# Fitting a nanobody to a YbjN domain protein

The starting design is a 118-residue nanobody that lies across the strands and neighbouring loops of its target, a YbjN domain-containing protein from Spirochaetota. Every structure and binding effect described here is computed, and none is measured.

Target sequence: MNFRRIILAIGIASIVSVSTYAQDAADPRVAEALDSLGIKYSVNSSNNYKVVYRMDNDPDRSHLVFVVSKTSIYRSVEIREIWSIAAILDEYPDSEMIHRLLSMNSTTKIGAWAIEESEDGEIWLMYTTKILAGLKPEELKDTIYFVAEVCDEMEAELVGDDNY

Starting nanobody: EVQLVESGGGLVQPGGSLRLSCTASGMISDIIIMGWYRQAPGNQRELAATIDFLGTPKYADSVKGRFTISRDKNTVYLQMNSLKPEDTAVYYCHLYAIDDSLEKKSYWGQGTQVTVSS

Residues are numbered sequentially along each chain, without an antibody numbering scheme. The binder's CDR1 meets the target's N44, S46 and K50, while CDR2 rests on V52, S62 and L64. CDR3 covers a hydrophobic patch around the target's W83 and W124 and reaches an acidic rim of E116, E119, D120 and E122. Each variant is made from the running best and compared with it.

## CDR3 and the CDR2 edge

Q: The binder's Y96 packs against the target's I88, E122 and W124. What does Y96E do?

A: Predicted binding is far weaker, and the variant has no reliable pose. Glutamate would put a negative charge beside the target's E122 and against a hydrophobic surface, which probably explains the loss.

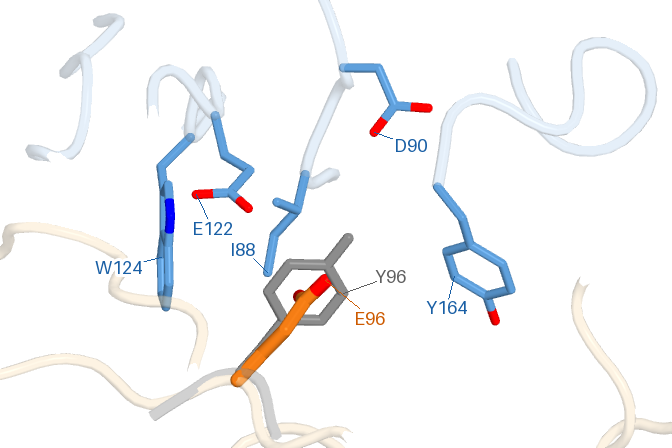
Y96E overlaid on the starting pose near the target's I88, E122 and W124, with the old side chain gray, the new one orange and target residues blue. In every panel, a dashed line is a polar contact in that particular model; a bond that most other predictions lack is treated as absent in the text.

Q: The binder's D100 hydrogen-bonds to the target's S45, and its S106 to D120 and E122. How do D100V and S106G fare together?

A: The pair scores far below the starting design, with no dependable placement on the target. Both mutations remove polar side chains, but this variant cannot assign the loss to either.

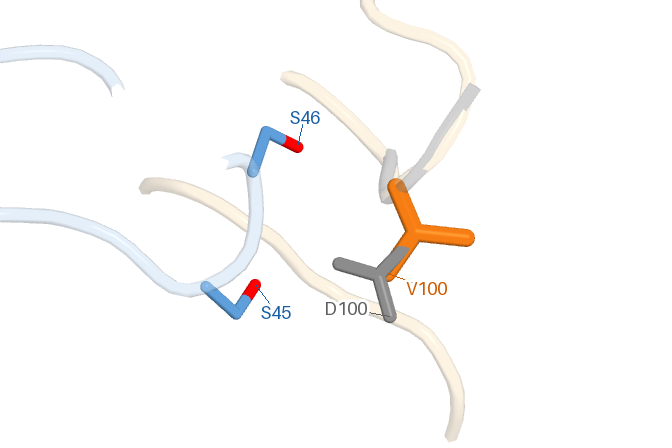
D100V overlaid on the starting pose beside the target's S45 and S46.

Q: In CDR2, L54 leans on the target's V52 and S62. What happens with L54A?

A: It is predicted to bind better and becomes the running best. Alanine only grazes the target's R54 and S62. The binder's F53 gains contact with H63, although its I98 loses W124. The smaller side chain may let the neighbouring ring settle more closely.

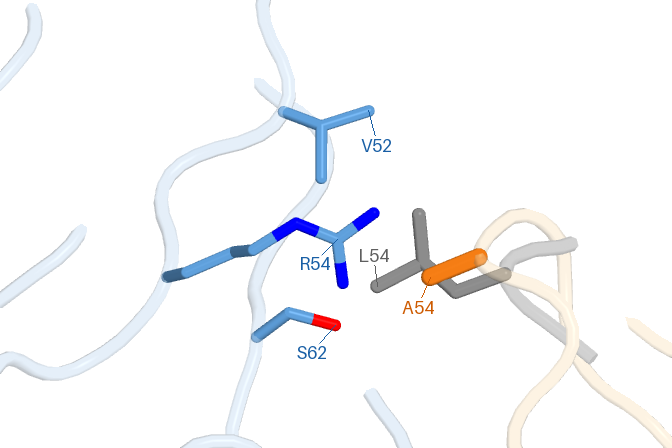
L54A beside the target's V52, R54 and S62.

## The target's aromatic patch

Q: The binder's I28 brushes the target's S45, and its I98 packs against F66 and W83. What comes of I28N with I98M?

A: The variant scores far below the running best and finds no convincing pose. Flexible methionine may fit the aromatic surface less well than branched isoleucine, or asparagine may unsettle CDR1.

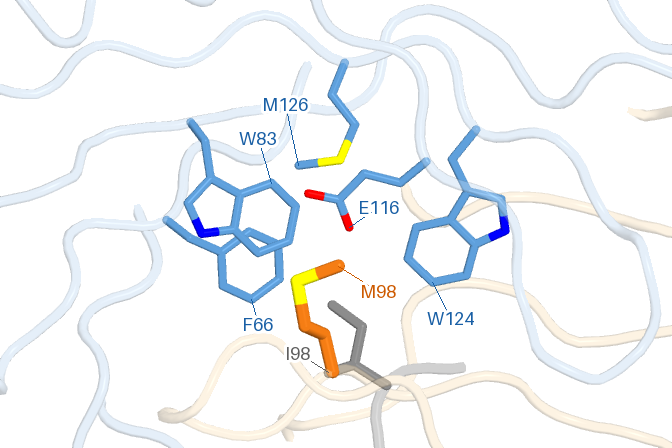
I98M among the target's F66, W83 and W124.

Q: The binder's K104 lies along the target's W83, W124 and M126 and forms a salt bridge with E116, while its S106 bonds to D120 and E122. What about K104P with S106G?

A: Predicted binding is much weaker. Proline touches E116 and W124 but loses the salt bridge, W83 and M126, and glycine hardly reaches D120 or E122. The binder's I98 also leaves F66, and its D100 loses the bond to S45. The pair seems to loosen much of CDR3.

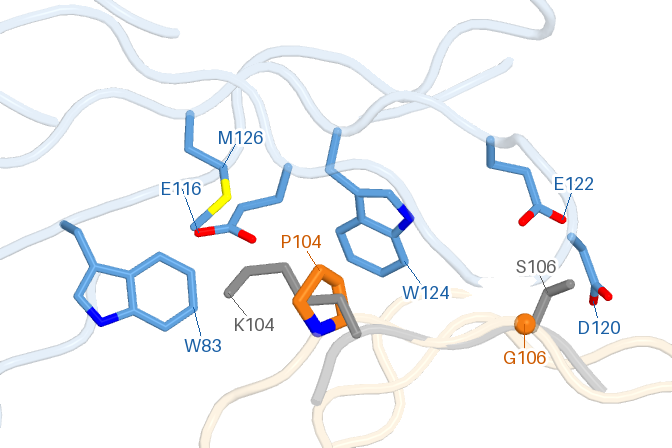
K104P and S106G near the target's W83, E116, D120, E122 and W124.

Q: The binder's H94 has no lasting target contact, whereas its I98 sits on F66 and W83. How does H94Q with I98S do?

A: It is predicted to bind far worse, and its position on the target is uncertain. Small, polar serine would cover those rings poorly, a plausible cause, though H94Q may also contribute.

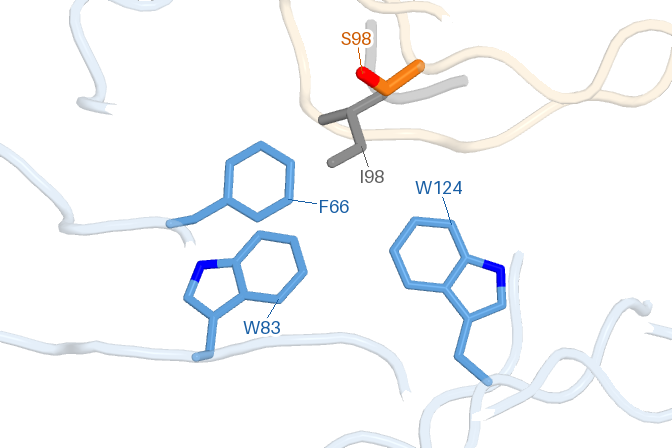
I98S facing the target's F66, W83 and W124.

## The polar loops and the acidic rim

Q: In CDR1, S29 hydrogen-bonds to the target's N44 and S46. What is the effect of S29D?

A: Predicted binding is about unchanged, so serine stays. Aspartate rests against N44 and bonds to S45 and S46, while the binder's D100 loses its own bond to S45. One short polar residue appears able to stand in for another here.

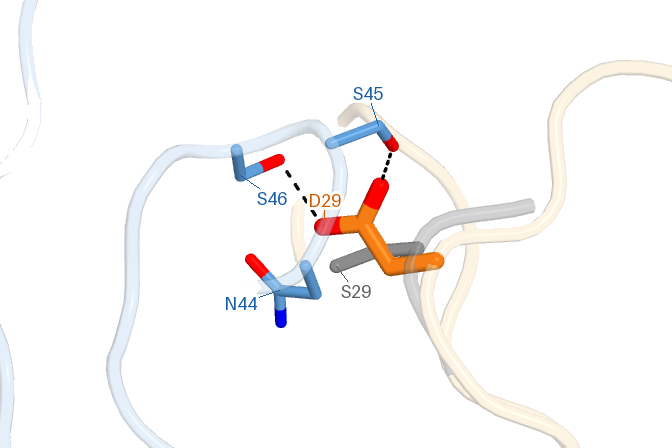
S29D beside the target's N44, S45 and S46.

Q: In the running best, the binder's K105 only skims the target's D120 and W124. What does K105R change?

A: It scores about level with the running best and is not kept. Arginine forms a salt bridge with the target's E119, and the binder's T56 picks up contact with D60. An exposed charge pair may gain little over contact with water.

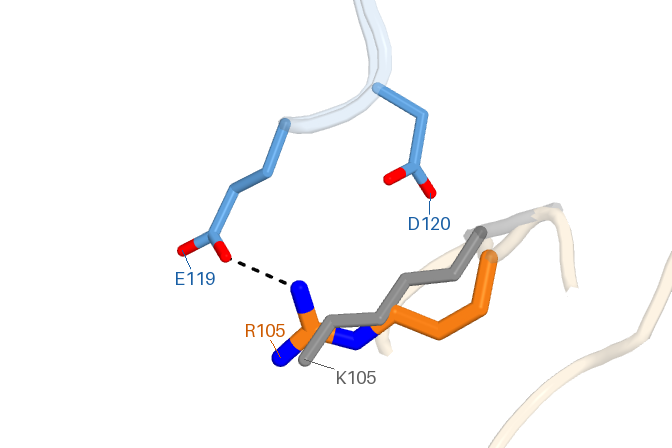
K105R near the target's E119 and D120.

Q: The binder's K104 spans the target's W83, W124 and M126 and pairs with E116. How does K104I fare alone?

A: Predicted binding falls sharply. Isoleucine keeps only W124. Elsewhere, the binder's E103 comes close to the like-charged E119, and its D30 loses F66. Lysine probably suits this spot because its long hydrocarbon stem covers the patch while its charged tip reaches E116.

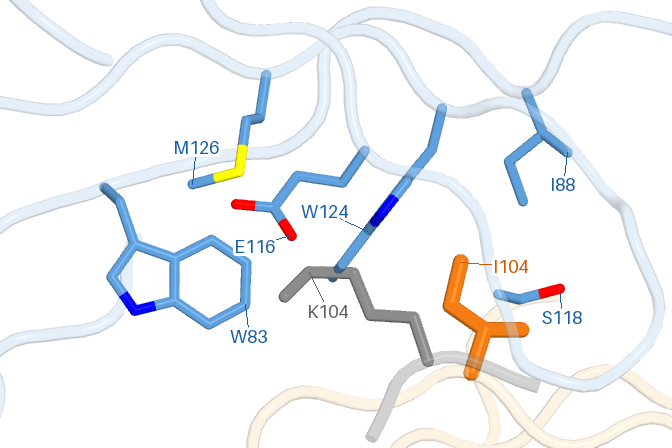
K104I among the target's W83, E116, W124 and M126.

Q: The binder's D99 makes no steady contact, and its D100 bonds to the target's S45. What follows from D99L with D100V?

A: This pair scores above the running best and replaces it. L99 lightly touches the target's S46, and V100 makes a backbone hydrogen bond to it. The binder's I98 regains W124, though D30 packs less against K50 and E103 nears E119.

Shedding negative charge may suit this acidic target, or the loop may simply sit better. Neither mutation can take sole credit, but valine, which also appeared alongside S106G, is evidently tolerated in this setting.

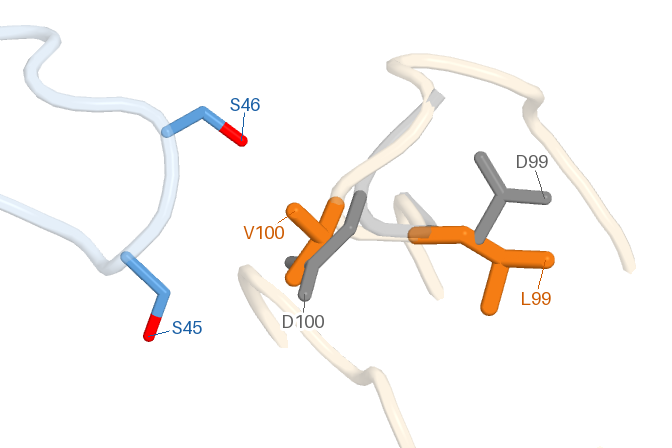
D99L and D100V beside the target's S45 and S46.

## The binder's rings and the end of CDR3

Q: The binder's K58 just reaches the target's Y164, and its Y96 packs against I88, E122 and W124. What do K58D and Y96F do?

A: The variant is predicted to bind worse. Phenylalanine keeps the same packing partners, D58 has no steady contact, and the binder's S106 loses its hydrogen bonds to D120. The missing hydroxyl or the added negative charge could be responsible.

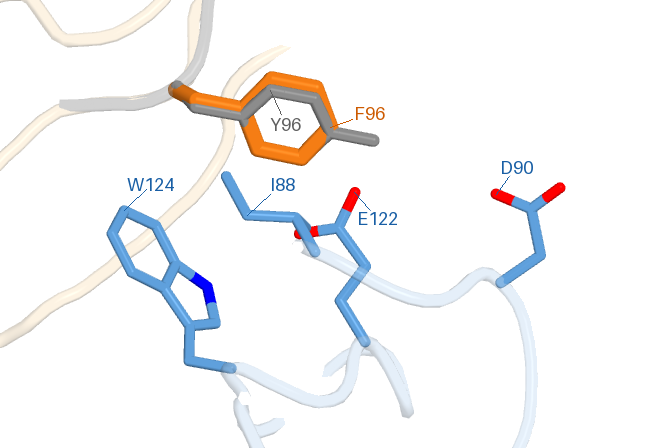
Y96F near the target's I88, E122 and W124.

Q: The binder's F53 covers the target's V52, S62, H63 and L64. What happens with F53L?

A: Predicted binding is weaker. Leucine holds on to L64 alone, and the binder's V100 loses its backbone bond to S46. This stretch of strand seems to call for a broad, flat side chain.

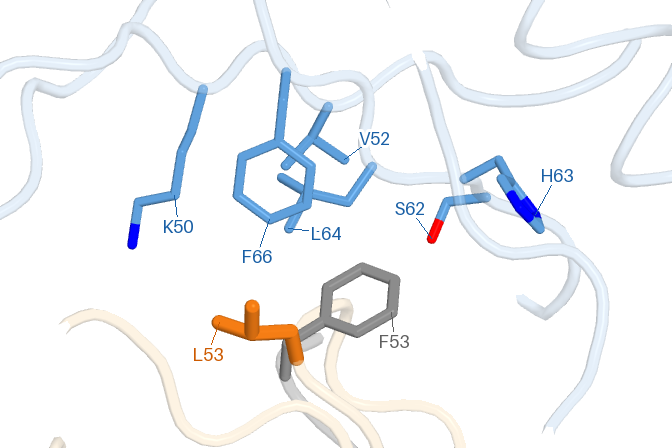
F53L facing the target's V52, S62, H63 and L64.

Q: The binder's F53 covers that same stretch, and its Y96 lies on the target's I88, E122 and W124. Its K105 now pairs with E119, and its S106 bonds to D120 and E122. How do F53W, Y96N, K105G and S106G fare together?

A: The combination is predicted to bind better, and all four mutations carry forward. W53 keeps the partners that phenylalanine had. N96 packs against the target's I88 and hydrogen-bonds to E122. G105 gives up the salt bridge and only brushes S118, D120 and W124, while G106 retains a backbone bond to D120.

Tryptophan may cover its site more fully, and asparagine offers E122 a neutral partner, but no single mutation is isolated. S106G also appeared in variants that scored far lower, so its effect may depend on its companions.

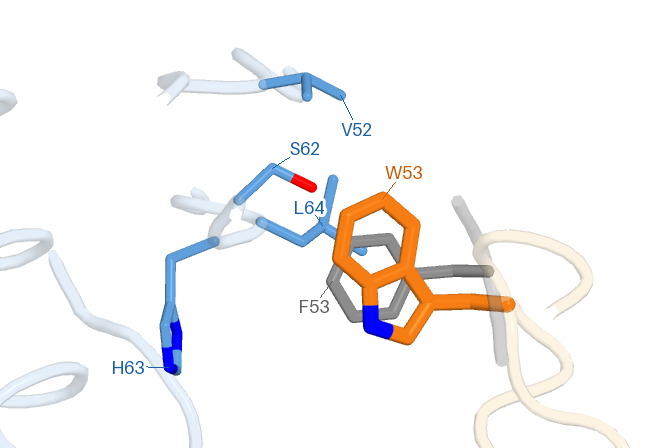
F53W against the target's V52, S62, H63 and L64.

## Around the target's N44, S45 and S46

Q: The binder's S29 bonds to the target's N44 and S46, and the backbone of its G106 bonds to D120. What about S29R with G106R?

A: It scores far below the running best, with no trustworthy pose. Arginine may be too long for the space at position 29, or it may disturb the backbone at 106.

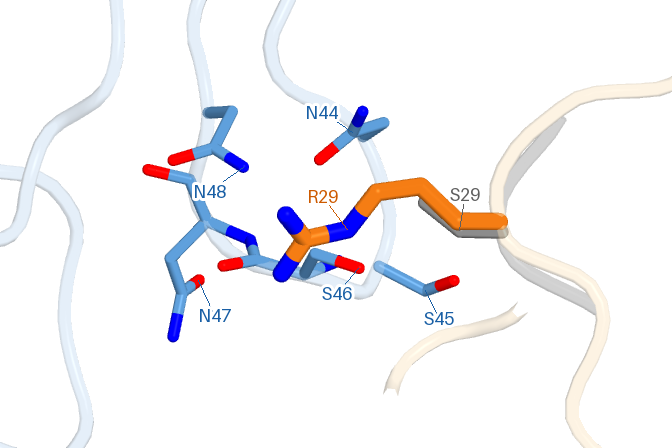
S29R overlaid on the earlier pose near the target's N44, S45 and S46.

Q: The binder's V100 bonds to the target's S46 through its backbone. What does V100Y do?

A: Tyrosine is predicted to bind worse. It keeps that bond and adds packing against S45, so the contacts do not explain the decline.

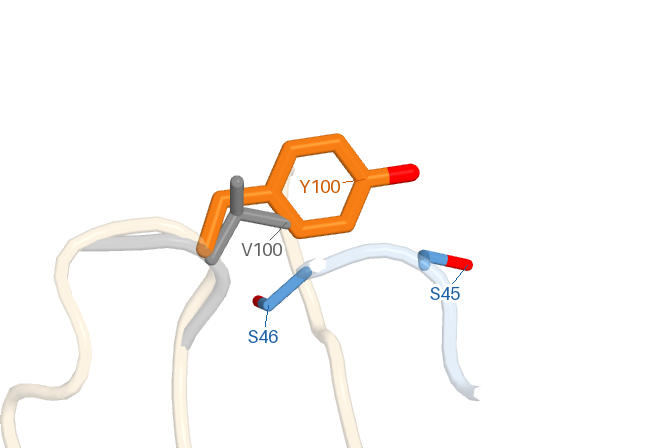
V100Y beside the target's S45 and S46.

Q: With the binder's S29 bonded to the target's N44 and S46, how does S29Y fare alone?

A: Predicted binding is far weaker, and no clear pose emerges. Since aspartate was tolerated, the likely trouble is a bulky ring where only a short polar group fits.

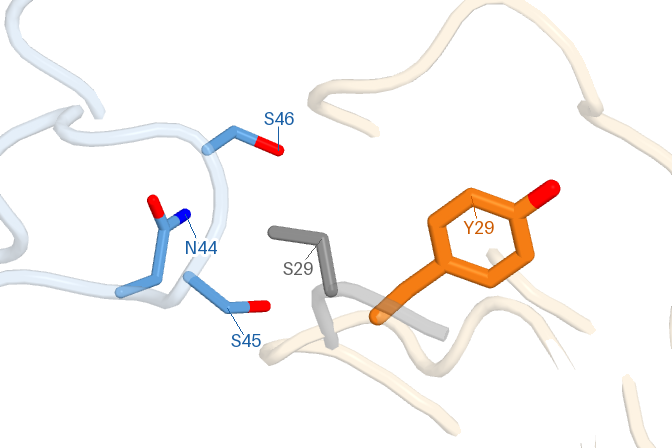
S29Y overlaid on the earlier pose beside the target's N44, S45 and S46.

Q: The binder's S29 bonds to the target's N44 and S46, and its N96 touches I88 and bonds to E122. Its H94 and A97 graze E122 and W124, respectively. What comes of S29I, H94Q, N96P and A97G?

A: The variant is predicted to bind much worse and cannot be placed with confidence. Isoleucine and proline lack the side-chain hydrogen bonds of the residues they replace, and proline next to glycine could reshape CDR3. Their separate effects are unknown.

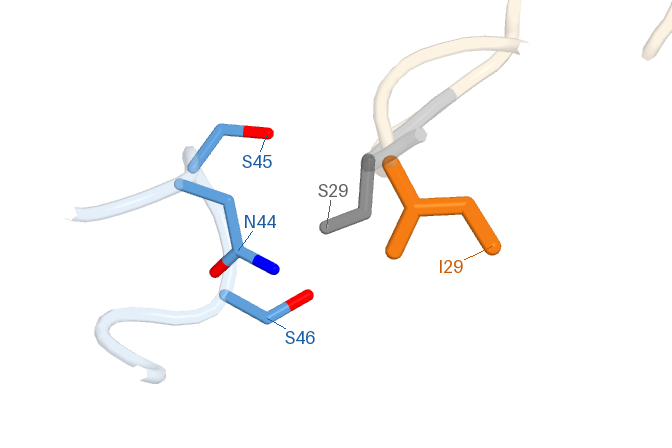
S29I overlaid on the earlier pose near the target's N44, S45 and S46.

## The whole interface

The overall best design carries F53W, L54A, Y96N, D99L, D100V, K105G and S106G. It is predicted to bind far better than the starting design, and its modelled interface is confident.

Final nanobody: EVQLVESGGGLVQPGGSLRLSCTASGMISDIIIMGWYRQAPGNQRELAATIDWAGTPKYADSVKGRFTISRDKNTVYLQMNSLKPEDTAVYYCHLNAILVSLEKGGYWGQGTQVTVSS

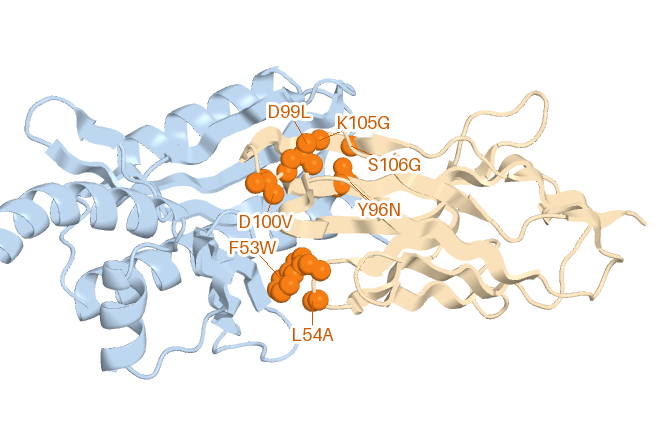
The final complex, with the target pale blue, the binder pale orange and the side chains that differ from the start shown as orange spheres.

## What this target wants

The predictions favor hydrophobic cover over the target's strands. The binder's I98 lies on F66, W83 and W124, with its I32 on I85 and W124. Binder position 104 is best served by lysine, which both packs against the patch and pairs with the target's E116. In CDR2, the favored arrangement is an aromatic ring at 53, spanning the target's V52 and S62 through L64, with a small residue at 54.

At the edges, the predictions favor a short polar residue at binder position 29 for the target's N44 and S46, alongside the binder's D30, which pairs with K50 but was never varied. Position 96 appears to suit a neutral side chain able to hydrogen-bond, such as asparagine facing the target's E122. Leucine and valine at 99 and 100 are favored as a pair over aspartates. Positions 100 and 106 can bond through their backbones, and a salt bridge from 105 looks dispensable.

The predictions argue against bulk at binder position 29, glutamate at 96, leucine at 53, tyrosine at 100 and shorter, uncharged residues at 104. Replacing I98 also looks risky, although it was only tried alongside other mutations.